The target is a phosphoribosyltransferase, which may be shown here as a single domain of the full protein.

Target sequence: MNWKIECDALFDPEWFTISQMIMEVSQPFREAHGVPRGGVKLGNLLKQYGTKKEEDPICIIDDVLTTGGSMIEYAETEFENENVIGWVVFARTQLPQWVDALFRMPYIDEEGRIVKMIGINS

Starting binder, a 66-residue minibinder and the first incumbent: YRRALRAVERIERRFGNPELADLARDVIRELARRNRRVASGTPEVFNRIAAVILRYFYDLGEALAQ

Folding the sequences together gives this model.
């Protein structure tokens, strides 16, 4: 809450480039849907790459993950019982298991310590 | 790219926090890596995305200093 990632400074060339960065590494997805409101522009850019195949997951998109609550709620409300994956541009906290991020930012925990995000499984 | 790294050095000097500066450089390197792989990744696009990232790190440094 004390600091934000200001995606308002990014314009169409940056958002297009970000969409291409995602497509370089993403698994196939059936449809792309952006979480209102921050995810809508990127979701619209990715929509053309949806495979429309039933076996591919729905891709849920946001610009910044702070808690993940909006993405989780969106998936549960709009795509209940669907197989879903997620993409964010910047993650400011631990990612849900089904969400990946282009950039994993350090954050400050409840104790005021800097925490770097770790994507290590086992 | 060089401009982003000079900005990280300024953040390091401002807050005296080498760990923060190392983390900033890691994200900037990742941006450079990803930007280089896509045709639309011009220096101007890099600079705008880098500015967003560096502002976050500057704000993080101020929060830690308090």

All structures and outcomes below are computer predictions; none has been checked by experiment, and whether any of these designs binds is unknown.

The first variant combined three swaps: L23->E and R34->H in helix 2, and N47->D in helix 3. Together they were predicted to be neutral, and the incumbent stayed. L23 had rested on the target's P106, I114 and K116; E23 gave up I114 but formed a salt bridge with K116. R34 had lain against the target's M21, L102 and F103, with its side chain hydrogen-bonded to the backbone of L102. H34 kept only M21 and F103. Residue 47 made no lasting contact in either form. The new charge pairing at K116 may have offset the lost contacts.

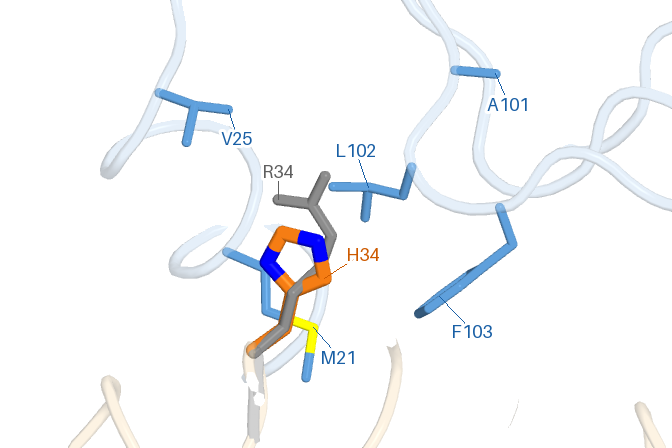
Close-up of R34->H, with the old side chain in gray, the new one in orange and the target's M21, V25, A101, L102 and F103 in blue. In every panel, a dashed line is a polar contact in that particular model; the text follows the consensus of the predictions, so the two can differ.

The next variant carried R10->E in helix 1, N35->I in helix 2 and A63->E near the end of helix 3. Predicted binding was unchanged, so nothing was carried forward. Residue 10 sat away from the target throughout. N35 had touched the target's M21, and I35 reached T17 as well. A63 had sat against the target's W3; E63 kept that contact, added a hydrogen bond to W3 and touched I108. The extra contacts brought no predicted gain, and the structure does not show why.

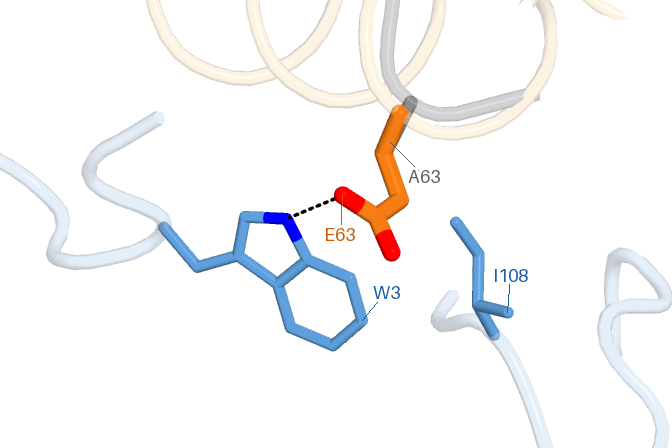
Close-up of A63->E beside the target's W3 and I108.

Two swaps followed: S40->G, in the loop between helices 2 and 3, and L64->I, in helix 3. The pair was computed to be neutral, leaving the incumbent in place. S40 had touched the target's F16 and made two hydrogen bonds to T17, one through its backbone and one through its side chain. G40, lacking a side chain, kept only the backbone bond. I64 held the same target residues as L64, namely I108 and I114, as might be expected of two greasy side chains of equal size.

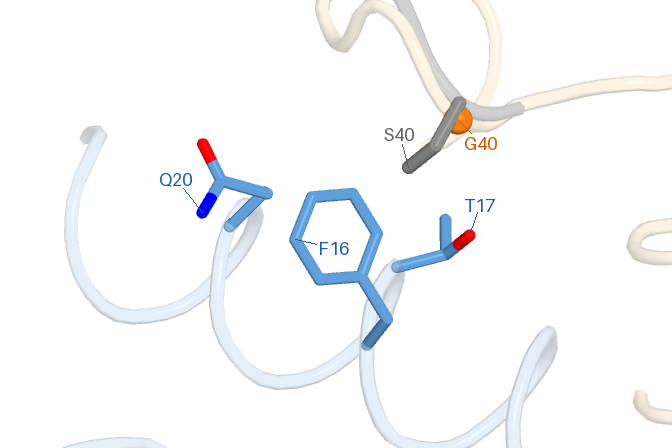
Close-up of S40->G near the target's F16, T17 and Q20.

A variant with R34->L and R37->K in helix 2 and R48->K in helix 3 was predicted to be tolerated, with no gain, and was not adopted. L34 kept the target's M21 and F103 but lost L102 and the hydrogen bond to its backbone. R37 had formed a salt bridge with the target's E24, and K37 merely lay against it. R48 had paired with E14 and touched F11, whereas K48 kept only a looser contact with E14. Lysine is still positively charged beside these acids, which may be why so little changed.

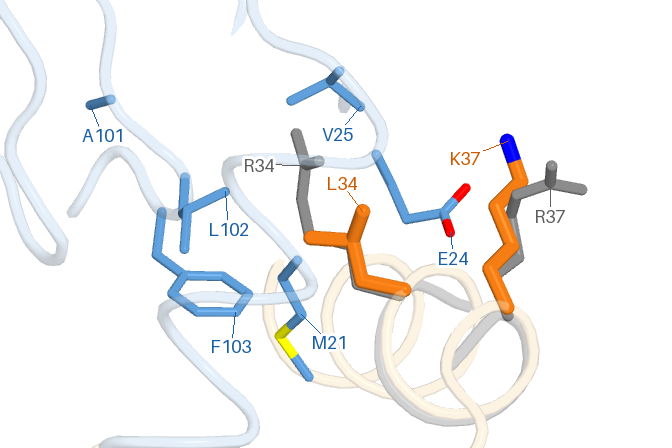
Close-up of R34->L and R37->K near the target's M21, E24, V25, A101, L102 and F103.

Next came L23->F in helix 2 with I53->V in helix 3, and the modelled interaction was neither stronger nor weaker. The incumbent was kept. F23 covered the same target residues as L23 had: P106, I114 and K116. V53, though smaller, still met F90. Nearby, the binder's V27 gained the target's M105 while Y56 lost P106. Each swap exchanged one hydrophobic side chain for another, which probably explains the flat result.

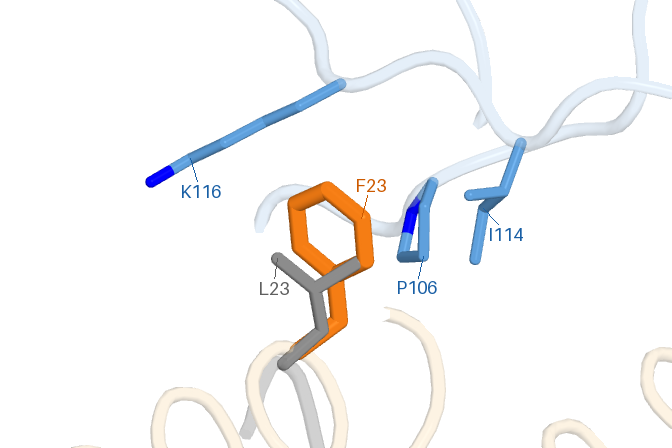
Close-up of L23->F against the target's P106, I114 and K116.

R34->K in helix 2 and L64->M in helix 3 were then paired, and the variant was predicted to be neutral; neither swap was retained. K34 still lay along the target's M21, L102 and F103, without the former side-chain hydrogen bond to the L102 backbone. M64 held I108 and I114 just as L64 had. With nearly all the contacts preserved, an unchanged prediction is unsurprising.

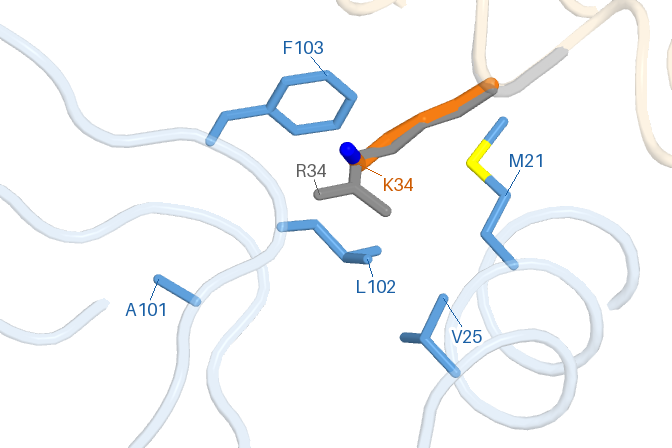
Close-up of R34->K near the target's M21, V25, A101, L102 and F103.

In helix 3, E44->M was combined with Y56->F. Predicted binding was unchanged, and the incumbent stood. Residue 44 only grazed the target's E14 in either form. Y56 had nestled among the target's W3, I5, M105 and P106, with its side chain hydrogen-bonded to the backbone of P106. F56 kept all four neighbors and lost the bond. The aromatic ring may therefore matter more here than the hydroxyl.

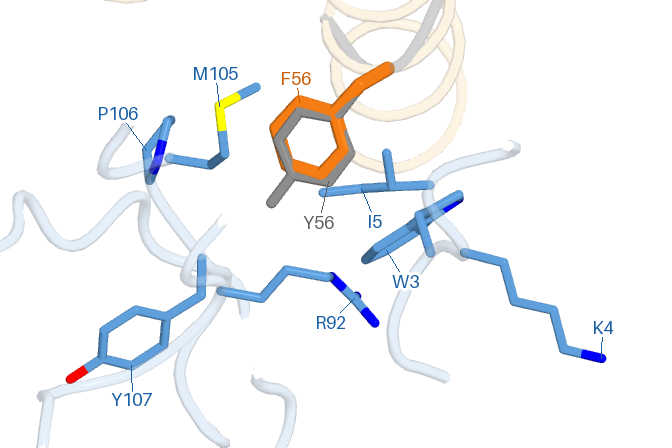
Close-up of Y56->F among the target's W3, K4, I5, R92, M105, P106 and Y107.

The variant with R34->M in helix 2 and S40->Q in the following loop was also computed to be neutral, and it was set aside. M34 retained the target's M21 but lost L102, F103 and the hydrogen bond to the L102 backbone. Q40 touched F16 and T17 and kept its backbone bond to T17, though not the side-chain bond that serine had made. The contacts lost at position 34 cost nothing in the prediction, and the model offers no clear reason.

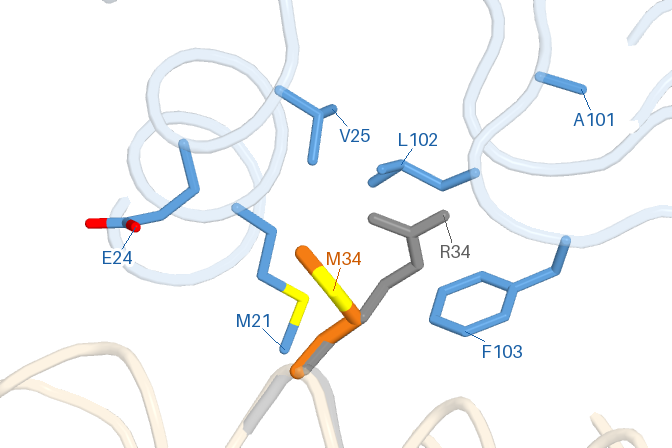
Close-up of R34->M near the target's M21, E24, V25, A101, L102 and F103.

I49->T and A51->G, both in helix 3, were predicted to be tolerated but not advantageous, so the incumbent was unaltered. I49 had pressed against the target's E14 and I18; the smaller, more polar T49 only brushed L10 and E14. Residue 51 made no lasting contact before or after. The binder's R48 picked up the target's L10, which may have compensated in part.

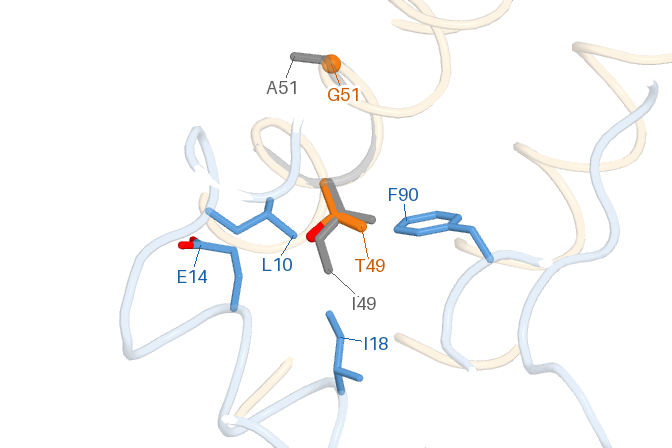
Close-up of I49->T and A51->G near the target's L10, E14, I18 and F90.

Helix 2 then took V27->D and L31->V, with no predicted effect on binding; the incumbent remained. V27 had sat against the target's F103, but D27 left it and made only slight contact with R104, M105 and P106. V31 stayed on F103, as L31 had. Proximity to the positive charge of R104 may have made the acid at 27 easier to accommodate.

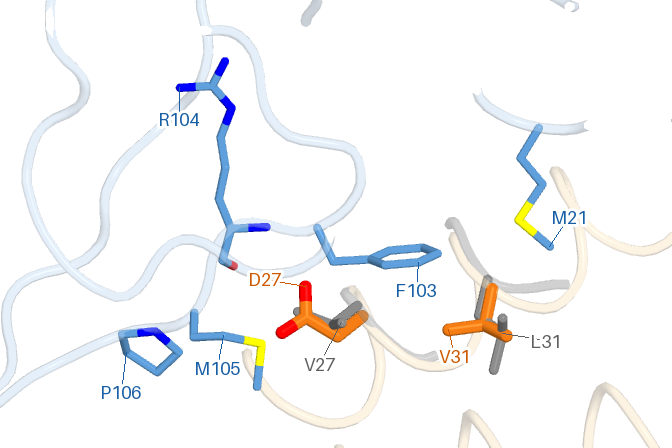
Close-up of V27->D and L31->V near the target's M21, F103, R104, M105 and P106.

E30->L in helix 2 was joined with S40->G in the loop. This variant was predicted to be beneficial, by a plain margin, and became the new incumbent. E30 had already lain against the target's F103, and L30 did the same. G40 again gave up F16 and the side-chain bond to T17 while keeping the backbone bond. The binder's R37 also gained packing against the target's E24. Leucine is a more natural partner than glutamate for an aromatic ring, which may have helped, but the two swaps were not separated.

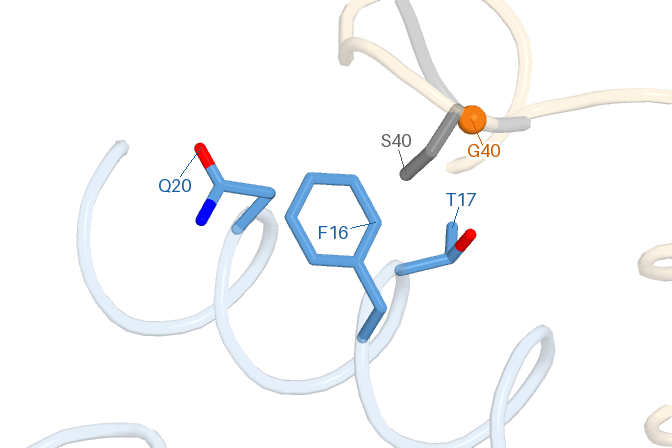
Close-up of S40->G near the target's F16, T17 and Q20.

On that background, a variant carried Y1->M at the N-terminus, E9->D in helix 1 and L23->I in helix 2. It was computed to be highly favorable, a large improvement, and it replaced the incumbent. Residues 1 and 9 made no lasting contact with the target in either form. I23 kept P106 and K116 but lost I114. Elsewhere, the binder's A39 gained the target's F16, and L60 gained W3. These modest shifts do not account for so large a predicted gain, and no single swap can be credited.

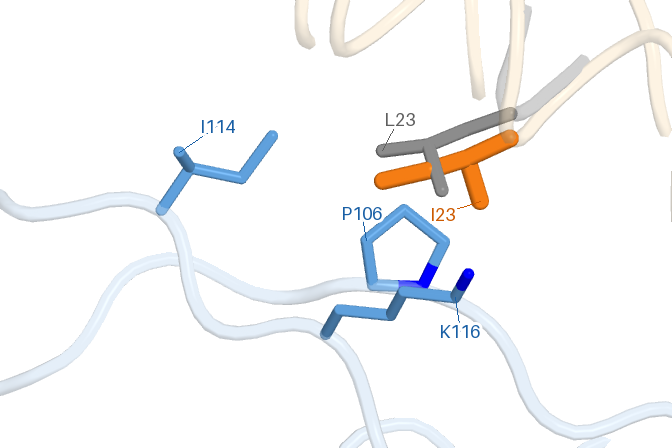
Close-up of L23->I against the target's P106, I114 and K116.

R34->Q in helix 2 and E44->N in helix 3 left predicted binding unchanged, and the incumbent held. R34 had lain on the target's M21, L102 and F103, and Q34 kept only M21. Residue 44 still just grazed E14. The binder's L30 lost contact with the target's S122, and N35 lost M21. Why these losses carried no predicted penalty is not evident from the contacts.

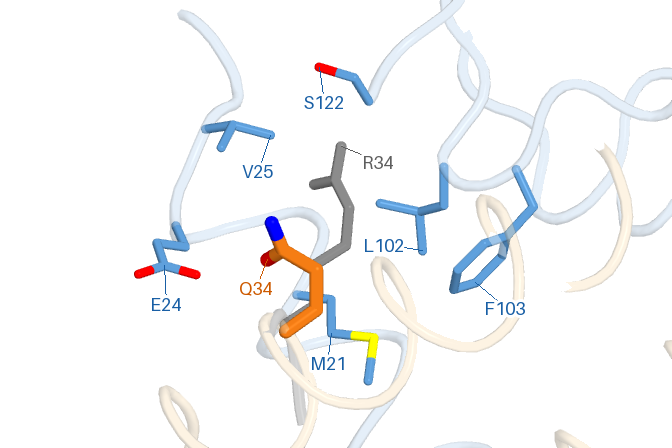
Close-up of R34->Q near the target's M21, E24, V25, L102, F103 and S122.

E19->Y, early in helix 2, was combined with L60->Q in helix 3, and the variant was predicted to be neutral; it was not carried forward. E19 had scarcely met the target's I114, while Y19 rested firmly on it. L60 had covered W3, P106 and I108. Q60 kept I108 and formed hydrogen bonds to N2 and to the backbone of P106. L30 lost S122. The new polar bonds may have balanced the lost hydrophobic cover.

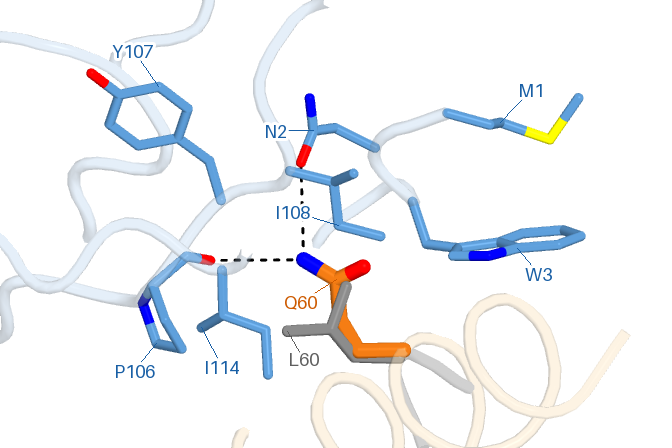
Close-up of L60->Q near the target's M1, N2, W3, P106, Y107, I108 and I114.

Three helix 2 swaps, E19->Y, I23->H and L31->W, came next. The variant was predicted to be deleterious, by a plain margin, and was rejected. Y19 again rested on the target's I114, and H23 touched I114 as well as P106 and K116. W31 reached M21 along with F103. Yet the binder's L30 and R34 both lost F103, and L20 lost I114, while V38 and A39 gained contacts with T17 and Q20. The bulk of tryptophan may have crowded its neighbors off F103. E19->Y had been neutral in other company, but the swaps were not tested singly.

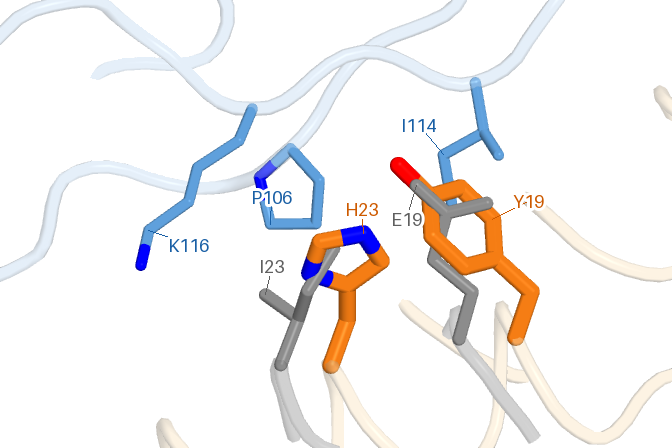
Close-up of I23->H and E19->Y near the target's P106, I114 and K116.

The last variant placed E19->K, D26->Q and R34->K in helix 2. It was predicted to be neutral, so the incumbent was retained. K19 lost the faint contact with the target's I114, whereas Q26 turned a slight touch on K116 into a hydrogen bond. K34 kept M21, L102 and F103 and added a hydrogen bond to the backbone of S122. Contacts of L30 with S122, R37 with E24 and A39 with F16 disappeared, which may have offset those gains.

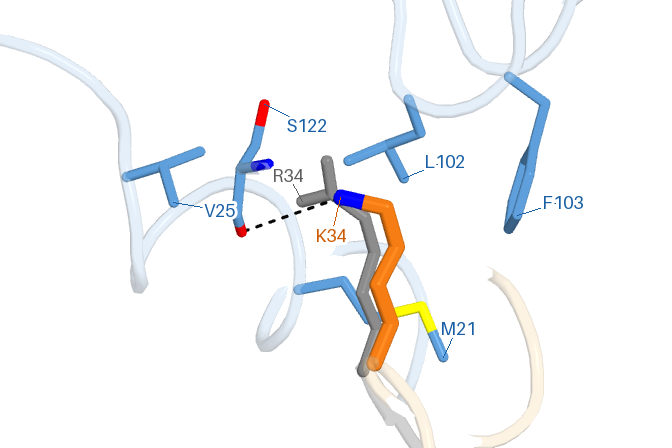
Close-up of R34->K near the target's M21, V25, L102, F103 and S122.

The overall best was therefore the variant carrying Y1->M, E9->D, L23->I, E30->L and S40->G, predicted to be far better than the starting design: MRRALRAVDRIERRFGNPELADIARDVIRLLARRNRRVAGGTPEVFNRIAAVILRYFYDLGEALAQ

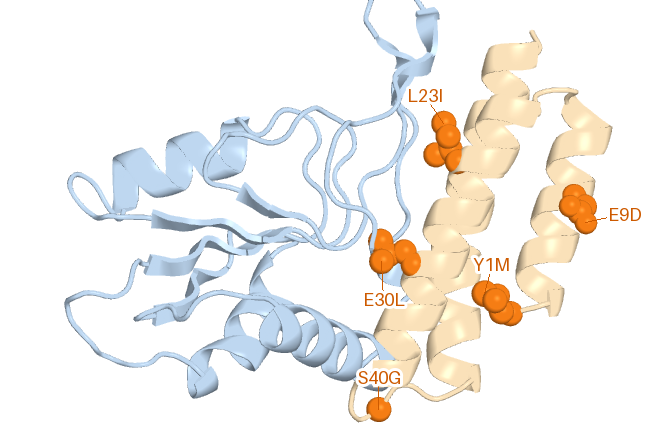
The whole final complex, with the target in pale blue, the binder in pale orange and the side chains that differ from the start as orange spheres.

For this target, the predictions favor a binder whose helices 2 and 3 cover a largely hydrophobic surface. Around the target's F103, leucine at binder position 30 appeared in an improved variant, though alongside S40->G. Leucine or valine served at 31; tryptophan there occurred only in the losing trio and is best treated with caution. Near P106 and K116, isoleucine at 23 belonged to the largest gain, but leucine, phenylalanine and even glutamate gave similar predictions in the starting background. Histidine at 23 shares the doubt over tryptophan at 31.

In helix 3, an aromatic ring at 56 suits the pocket formed by W3, I5, M105 and P106, and its hydroxyl appears dispensable. Leucine, isoleucine or methionine at 64 fits I108 and I114. Position 60 accepted either leucine or a glutamine able to form hydrogen bonds. Positive side chains at 37 and 48 suit the target's acidic E24 and E14, with lysine tolerated at both when tested together.

Position 34 was permissive: every replacement kept contact with M21, and none changed the prediction except within the losing trio's background, where R34 itself was untouched. At 40, a backbone hydrogen bond to T17 persisted with serine, glycine or glutamine, so a side chain there seems optional. More contacts did not reliably mean a better prediction, and contact counts alone are a poor guide to the next swap.